Researcher: The target is fructose-bisphosphatase from Pentapetalae: MYGEFVLTQENMQTPKAGKIYAFNEGNYQLWDDNLKKYIDDLKDPGPSGKPYSARYIGSLVGDFHRTLLYGGIYGYPRDKKSKNGKLRLLYECAPMSFIVEQAGGKGSDERQRVLDITPTEIHQRVPLYIGSVEEVEKLEKYLA

The starting minibinder is: QSSAFRKLRRWFKRAAKFAPDDEAYEAMVRHWRRFFRLFPEIFGDEDDEAEELEELLERLLRRR

The predicted pose of the binder on its target:
Amino acid sequence: MYGEFVLTQENMQTPKAGKIYAFNEGNYQLWDDNLKKYIDDLKDPGPSGKPYSARYIGSLVGDFHRTLLYGGIYGYPRDKKSKNGKLRLLYECAPMSFIVEQAGGKGSDERQRVLDITPTEIHQRVPLYIGSVEEVEKLEKYLA
Amino acid sequence: QSSAFRKLRRWFKRAAKFAPDDEAYEAMVRHWRRFFRLFPEIFGDEDDEAEELEELLERLLRRR
Repeated sequence: MYGEFVLTQENMQTPKAGKIYAFNEGNYQLWDDNLKKYIDDLKDPGPSGKPYSARYIGSLVGDFHRTLLYGGIYGYPRDKKSKNGKLRLLYECAPMSFIVEQAGGKGSDERQRVLDITPTEIHQRVPLYIGSVEEVEKLEKYLA
Repeated sequence: QSSAFRKLRRWFKRAAKFAPDDEAYEAMVRHWRRFFRLFPEIFGDEDDEAEELEELLERLLRRR
């Protein structure tokens, strides 16, 4: 069973782009202005653009799985109450970033590739943005 | 032996230096193992890659 041709076709690849975003918008007022602007523009991209679909399950594994399969972007940002975000670099962000990279996607802490971060402590927290390469890079330009 | 697998090994060697004790280190390895078991299809189509990953994780657990 596991050596069949079907298994070679199961090497999942995340689409390079996708118009889906997954952020906990209940925290919108805690976000910096450039993150607010990014999300606002996804919802209202102007007369010739197509708005993104919001999809947020609220389960880390669930939102990640959908993002891997269908593309788009999942974010767990830093904000005014959690200056470095709530996900841990070594326990959540790094393994999720490694997985999305195997699928052809990208994992970022807004400024750099998560897997290029030099750890400084075991429970270090970083913001996390994962998904389609083009969608993560678009966000990085807003937050630069 | 994929380049991704070598990148994983390098990342883990750096990360292990910041675990303050064996319990914290083992918890980190278990979190990675859990993620890998949730998404086995992304590592390719052969049992050799899965076996190499398990061997790497076991080696990392012993080396702490």

Modeller: All structures and shifts in binding here are predicted, not measured.

Researcher: The binder takes Lys7 to Val, Ala27 to Gln and Ile42 to Asn. Lys7 sits near target Arg113, Ala27 grazes target Tyr91, and Ile42 meets target Ile99 and Gln102. True or false: binding stays about equal?

Modeller: True, as predicted, though the pose is too uncertain to show new contacts.

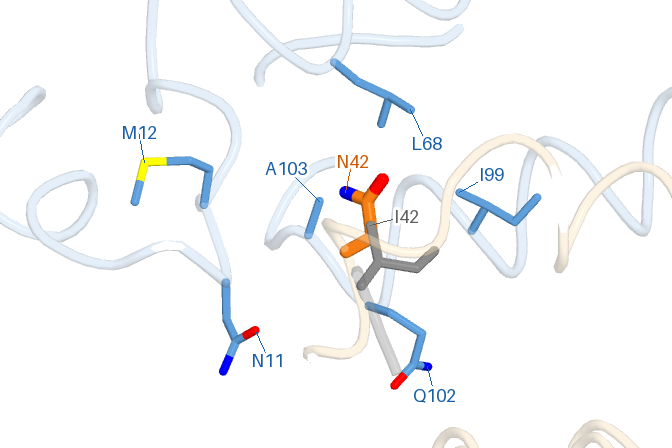
Ile42 to Asn near target Ile99 and Gln102, with the old side chain gray, the new orange and the target's residues blue. Here and below, any dashes link polar atoms that lie close in one sampled model; some don't hold up in repeat predictions, and the text doesn't count them.

Researcher: Binder Ala27 and His31 both face target Tyr91. Would Ala27 to Ile with His31 to Asp be a gain or a loss?

Modeller: Neither is predicted, and no reliable pose emerges.

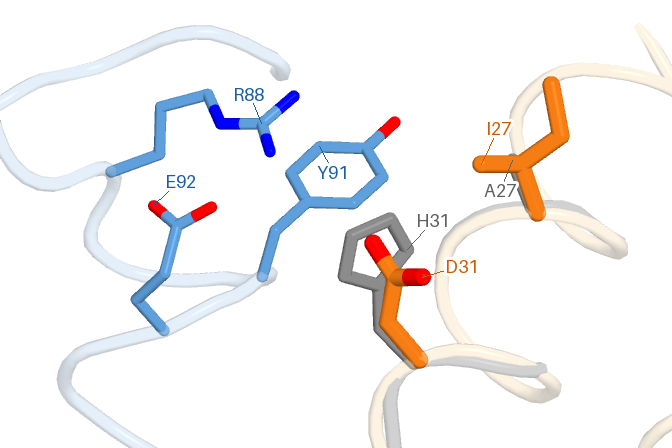
His31 to Asp and Ala27 to Ile near target Tyr91.

Researcher: Trp32, in binder helix 2, hydrogen-bonds to target Leu90's backbone and covers target Ala94, Pro95 and Phe98. Trp32 to Leu: good idea or bad?

Modeller: Bad; predicted binding drops. The pose is unresolved, but leucine's smaller side chain cannot hydrogen-bond, which probably matters here.

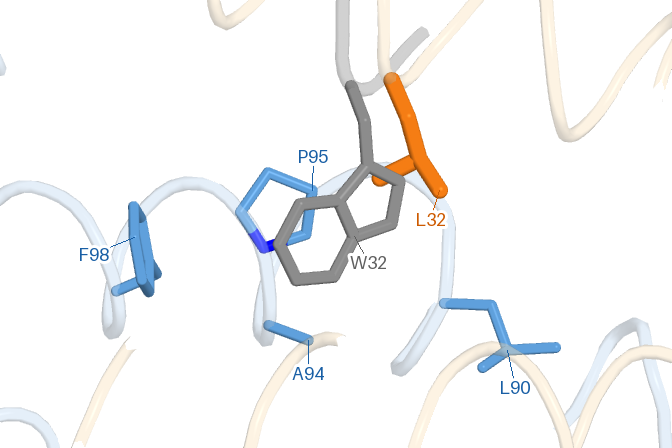
Trp32 to Leu near target Leu90 and Phe98.

Researcher: Binder Arg14 grazes target Leu115 and Ile117, Pro20 meets target Ile122, and Ala27 skims target Tyr91. Do Arg14 to Met, Pro20 to Val and Ala27 to Pro weaken binding?

Modeller: No, computed binding is similar, with no dependable pose. The starting design remains the current lead.

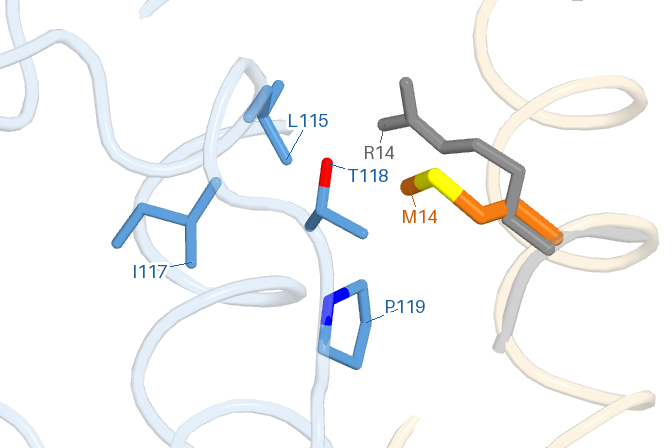
Arg14 to Met near target Leu115 and Ile117.

Researcher: Glu41, in a binder loop, brushes target Glu10, Asn11 and Met12. Is Glu41 to Met better, worse or equivalent?

Modeller: Far better in prediction, making this the current lead. Met41 rests against target Met12, their backbones hydrogen-bond, and binder Phe39 gains target Val61. A nonpolar chain probably suits this spot better than a negative charge beside target Glu10.

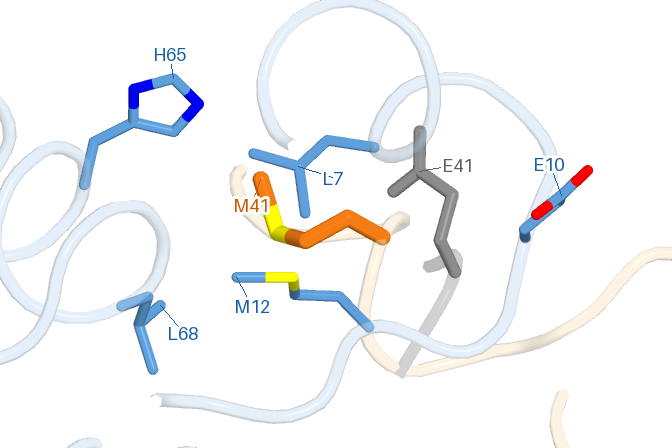
Glu41 to Met near target Glu10 and Met12.

Researcher: How would binding shift with binder Ala4 to Lys, Phe18 to Leu and Met28 to Glu? Ala4 skims target Phe98 and Gln102, Phe18 covers target Pro119 through Glu121, and Met28 meets target Leu90 and Tyr91.

Modeller: It is expected to weaken sharply, with no trustworthy pose. Placing a charge against nonpolar target Leu90 may be costly, but no change is isolated.

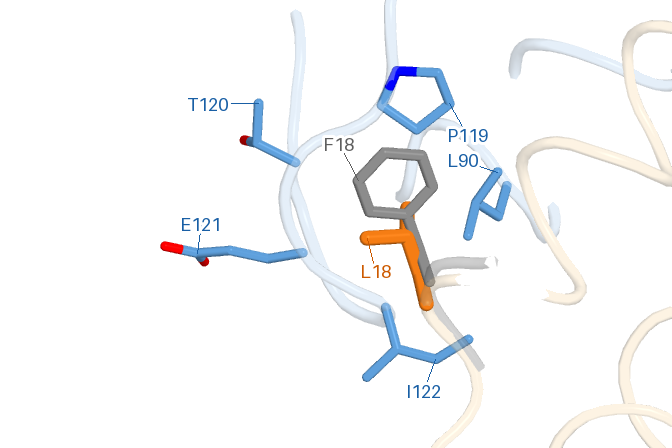
Phe18 to Leu near target Pro119 through Glu121.

Researcher: Binder Lys7 neighbors target Arg113, Pro20 touches target Ile122, and Phe43 grazes target Glu10 and Asn11. Lys7 to Arg, Pro20 to Ala and Phe43 to Leu leave binding about equal: true or false?

Modeller: False; modelled binding is worse. Arg7 and Ala20 hold no lasting contacts, while Leu43 meets target Gln102. Binder Met41 loses its packing against target Met12, which may contribute.

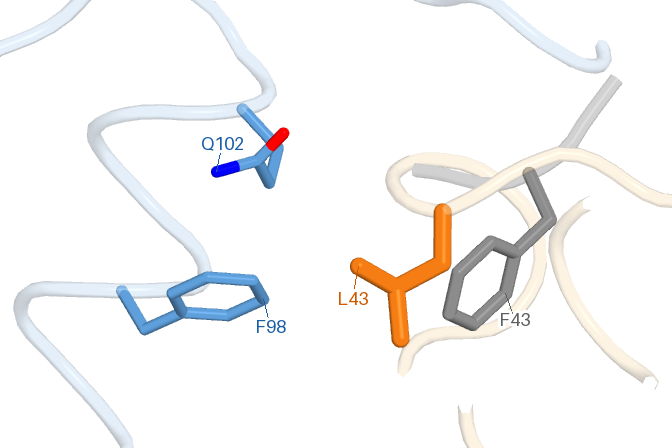
Phe43 to Leu near target Phe98 and Gln102.

Researcher: Are binder Ala15 to Val, Phe18 to Ile and Trp32 to Tyr a gain or a loss? In helix 1, Ala15 brushes target Leu90 and Phe18 covers target Pro119 through Glu121; Trp32 bonds to target Leu90's backbone.

Modeller: A predicted gain, and all three join the current lead. Val15 still only brushes target Leu90, but Ile18 and Tyr32 now both press against it, and Tyr32 preserves the hydrogen bond. Enclosing that leucine may help, though the credit cannot be divided.

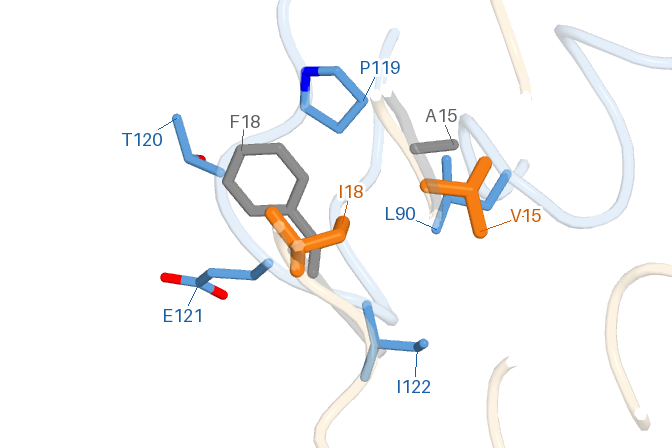
Phe18 to Ile and Ala15 to Val near target Leu90 and Pro119.

Researcher: Binder Ile18 bridges target Leu90 and Pro119 through Glu121; Phe36 covers target Pro95, Phe98 and Ile99. Ile18 to Thr with Phe36 to Met: good idea or bad?

Modeller: Bad; predicted binding falls steeply, and the pose is uncertain. Smaller, polar threonine and the missing ring could each weaken hydrophobic packing.

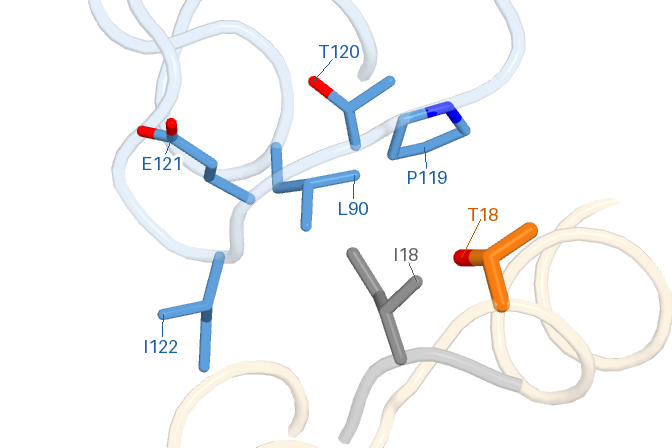
Ile18 to Thr near target Leu90 and Pro119.

Researcher: Phe35, in binder helix 2, lies against target Pro95, Met96 and Ile99. Does the Phe35 to Trp candidate bind less well?

Modeller: No, about as well in prediction, so Phe35 stays. The larger ring adds target Leu60, Val61 and Glu92 and bonds to target Tyr91's backbone, without evident benefit.

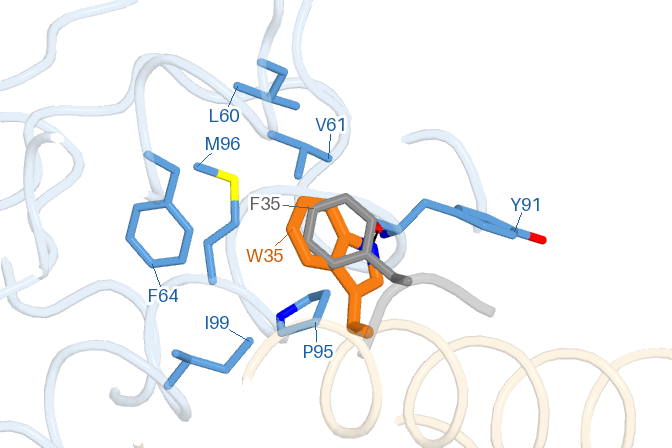
Phe35 to Trp near target Leu60, Val61 and Tyr91.

Researcher: Evaluate binder Met28 to Leu with Ile42 to Val. Met28 touches target Leu90, Tyr91 and Ile122; Ile42 touches target Met12, Leu68, Ile99 and Gln102.

Modeller: Equivalent as modelled, so neither is kept. Leu28 has the same partners, while Val42 trades target Met12 and Leu68 for Ala103. Both remain nonpolar, which probably explains the tolerance.

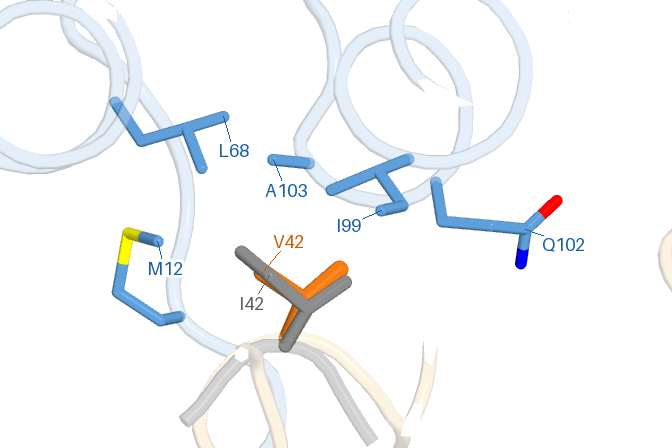
Ile42 to Val near target Ile99, Gln102 and Ala103.

Researcher: How would binding respond to binder Ser2 to Leu, Met28 to Tyr and Glu49 to Leu? Only Met28 steadily touches the target, at Leu90, Tyr91 and Ile122.

Modeller: It is expected to weaken. Leu2 and Leu49 find no partners. Tyr28 loses target Ile122 and bonds to target Leu90's backbone, while binder Tyr32 loses that bond, suggesting the tyrosines compete.

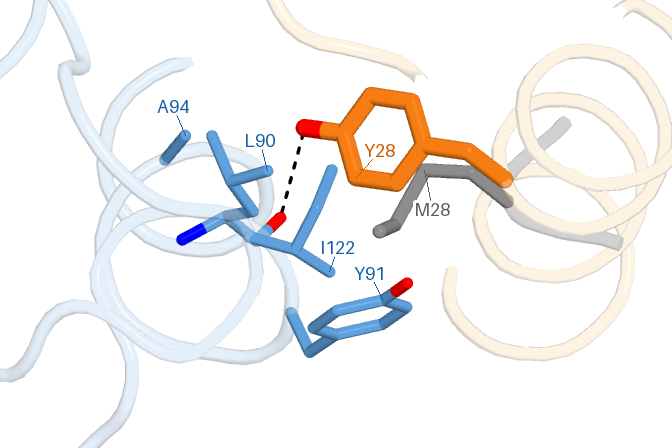
Met28 to Tyr near target Leu90 and Tyr91.

Researcher: Binder His31 bonds to target Tyr91's backbone, and Ile42 sits among target Met12, Leu68, Ile99 and Gln102. His31 to Ser with Ile42 to Pro matches the current lead: true or false?

Modeller: False; predicted binding is worse. Ser31 keeps the bond, but Pro42 only skims target Asn11, Gln13 and Gln102. Lost nonpolar packing in the loop is a plausible cause.

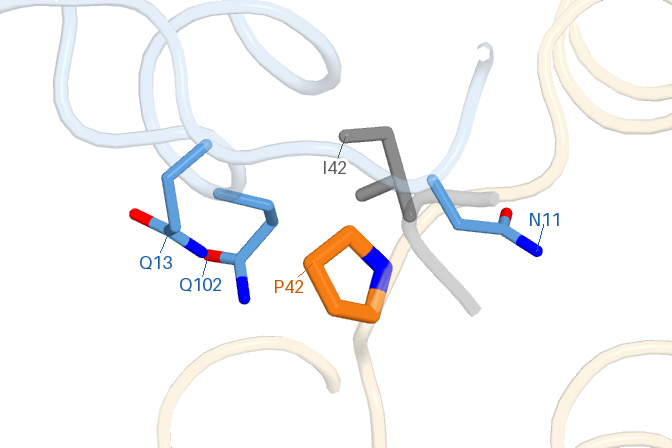
Ile42 to Pro near target Asn11, Gln13 and Gln102, with the old binder laid onto the new pose.

Researcher: Binder Arg6 has no stable contact; Arg14 bonds to the backbone of target Leu115 and Ile117. Arg6 to Ala with Arg14 to Lys: gain or loss?

Modeller: Neither, as computed, so both arginines stay. Lys14 makes the same bonds, so either donor seems adequate.

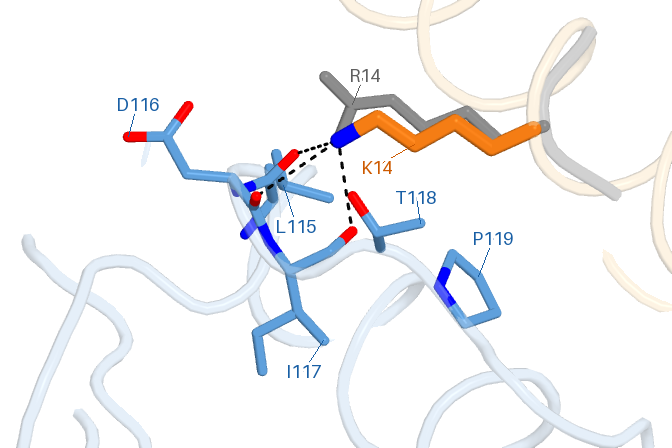
Arg14 to Lys near target Leu115 and Ile117.

Researcher: Binder Leu38 just reaches target Val61. Is Leu38 to Lys a good idea or bad?

Modeller: Neither; predicted binding holds steady and Leu38 stays. Lysine's contact is equally faint, suggesting a peripheral position.

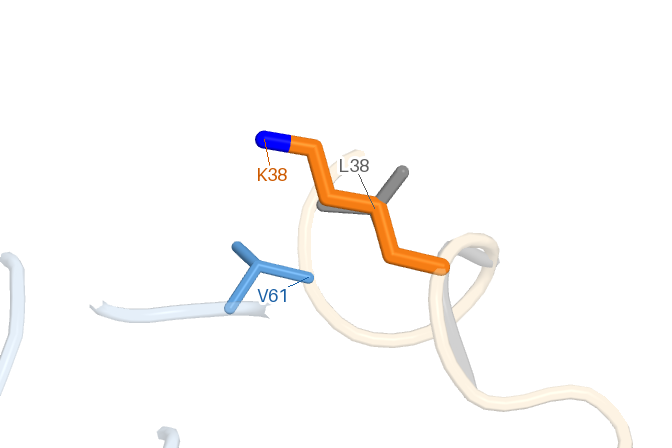
Leu38 to Lys near target Val61.

Researcher: Binder Phe35 covers target Pro95, Met96 and Ile99; Phe39 meets target Val61, Phe64, His65, Leu68 and Ile99; Met41 now touches target His65. Do Phe35 to Tyr, Phe39 to Tyr and Met41 to Ala weaken binding?

Modeller: Yes, in prediction. Tyr35 keeps its partners, Tyr39 loses target Val61 and His65, and Ala41 only grazes target Glu10 through Met12. Thinner loop packing may be responsible.

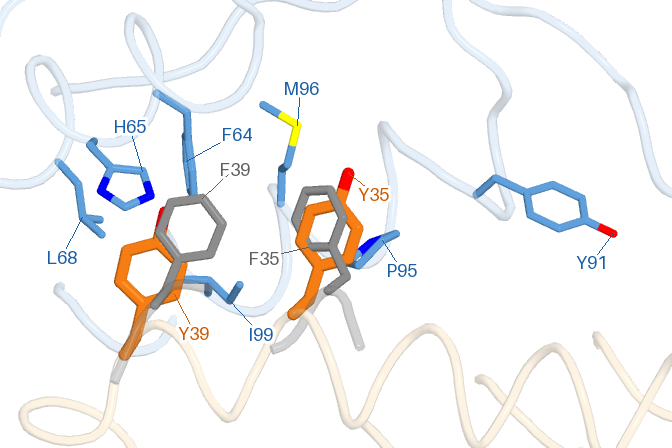
Phe39 to Tyr and Phe35 to Tyr near target His65, Pro95 and Ile99.

Researcher: Binder Phe5 has no lasting contact, and Phe35 covers target Pro95, Met96 and Ile99. Is Phe5 to Val with Phe35 to Trp better, worse or equivalent?

Modeller: Better as modelled; this becomes the current lead. Trp35 adds target Leu60, Val61 and a bond to target Tyr91's backbone, and binder Glu49 bonds to target Gln102. Trp35 alone was neutral, so Val5 apparently contributes, though it has no steady contact to explain how.

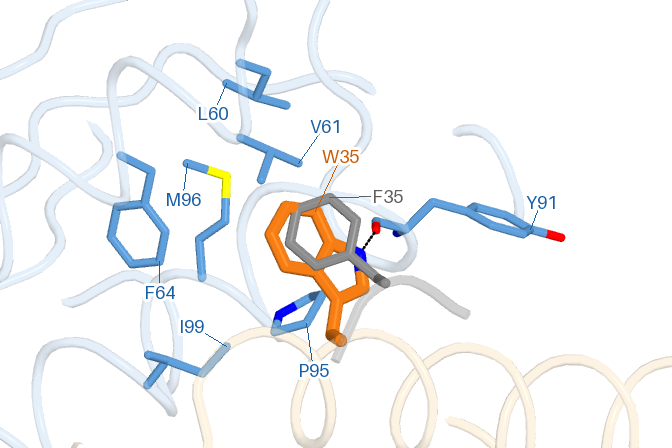
Phe35 to Trp near target Leu60, Val61 and Tyr91.

Researcher: How would binding shift with binder His31 to Thr, Phe39 to Tyr and Phe43 to Ser? His31 bonds to target Tyr91, Phe39 meets target Phe64, His65, Leu68 and Ile99, and Phe43 touches target Gln102.

Modeller: It is predicted to weaken. Tyr39 adds a hydrogen bond to target His65, but Thr31 loses its bond and Ser43 disengages. Those losses may outweigh the addition.

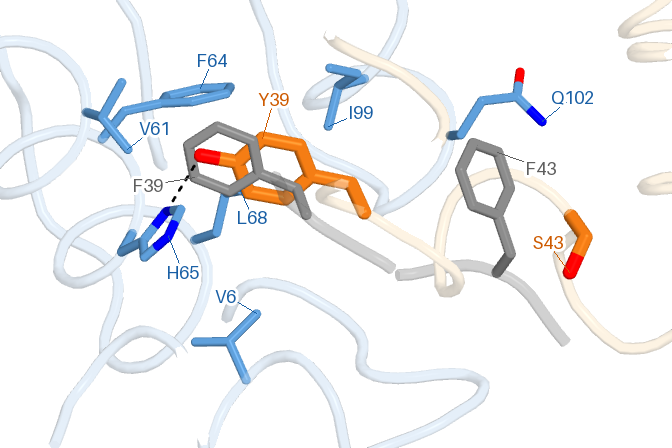
Phe39 to Tyr and Phe43 to Ser near target His65 and Gln102.

Researcher: Which design is best overall?

Modeller: The one carrying Phe5 to Val, Ala15 to Val, Phe18 to Ile, Trp32 to Tyr, Phe35 to Trp and Glu41 to Met, predicted to bind far better than the start: QSSAVRKLRRWFKRVAKIAPDDEAYEAMVRHYRRWFRLFPMIFGDEDDEAEELEELLERLLRRR

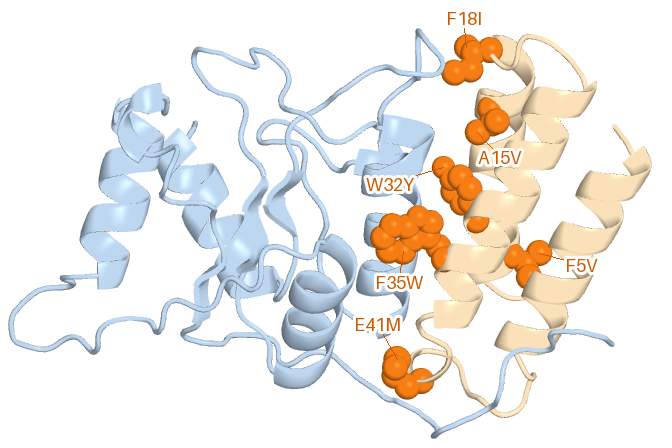
The final complex, target pale blue and binder pale orange, with changed side chains as orange spheres.

Researcher: What does this target want from a binder?

Modeller: The predictions favor nonpolar packing edged by hydrogen bonds to the target's backbone. Around target Leu90 and Tyr91, that means binder Trp11, Ile18, Met or Leu at 28, and an aromatic hydrogen-bond donor at 32, with Arg or Lys at 14 bonding nearby. Around target Ile99, they favor Phe or Trp at binder 35, Phe at 36 and 39, and Ile or Val at 42. Binder Met41, beside target Met12, is the clearest single gain.

They disfavor Leu at binder 32. Leu or Thr at 18, Glu or Tyr at 28, Met36, Tyr39, Ala41 and Pro42 also warrant caution, though each loses only alongside other changes.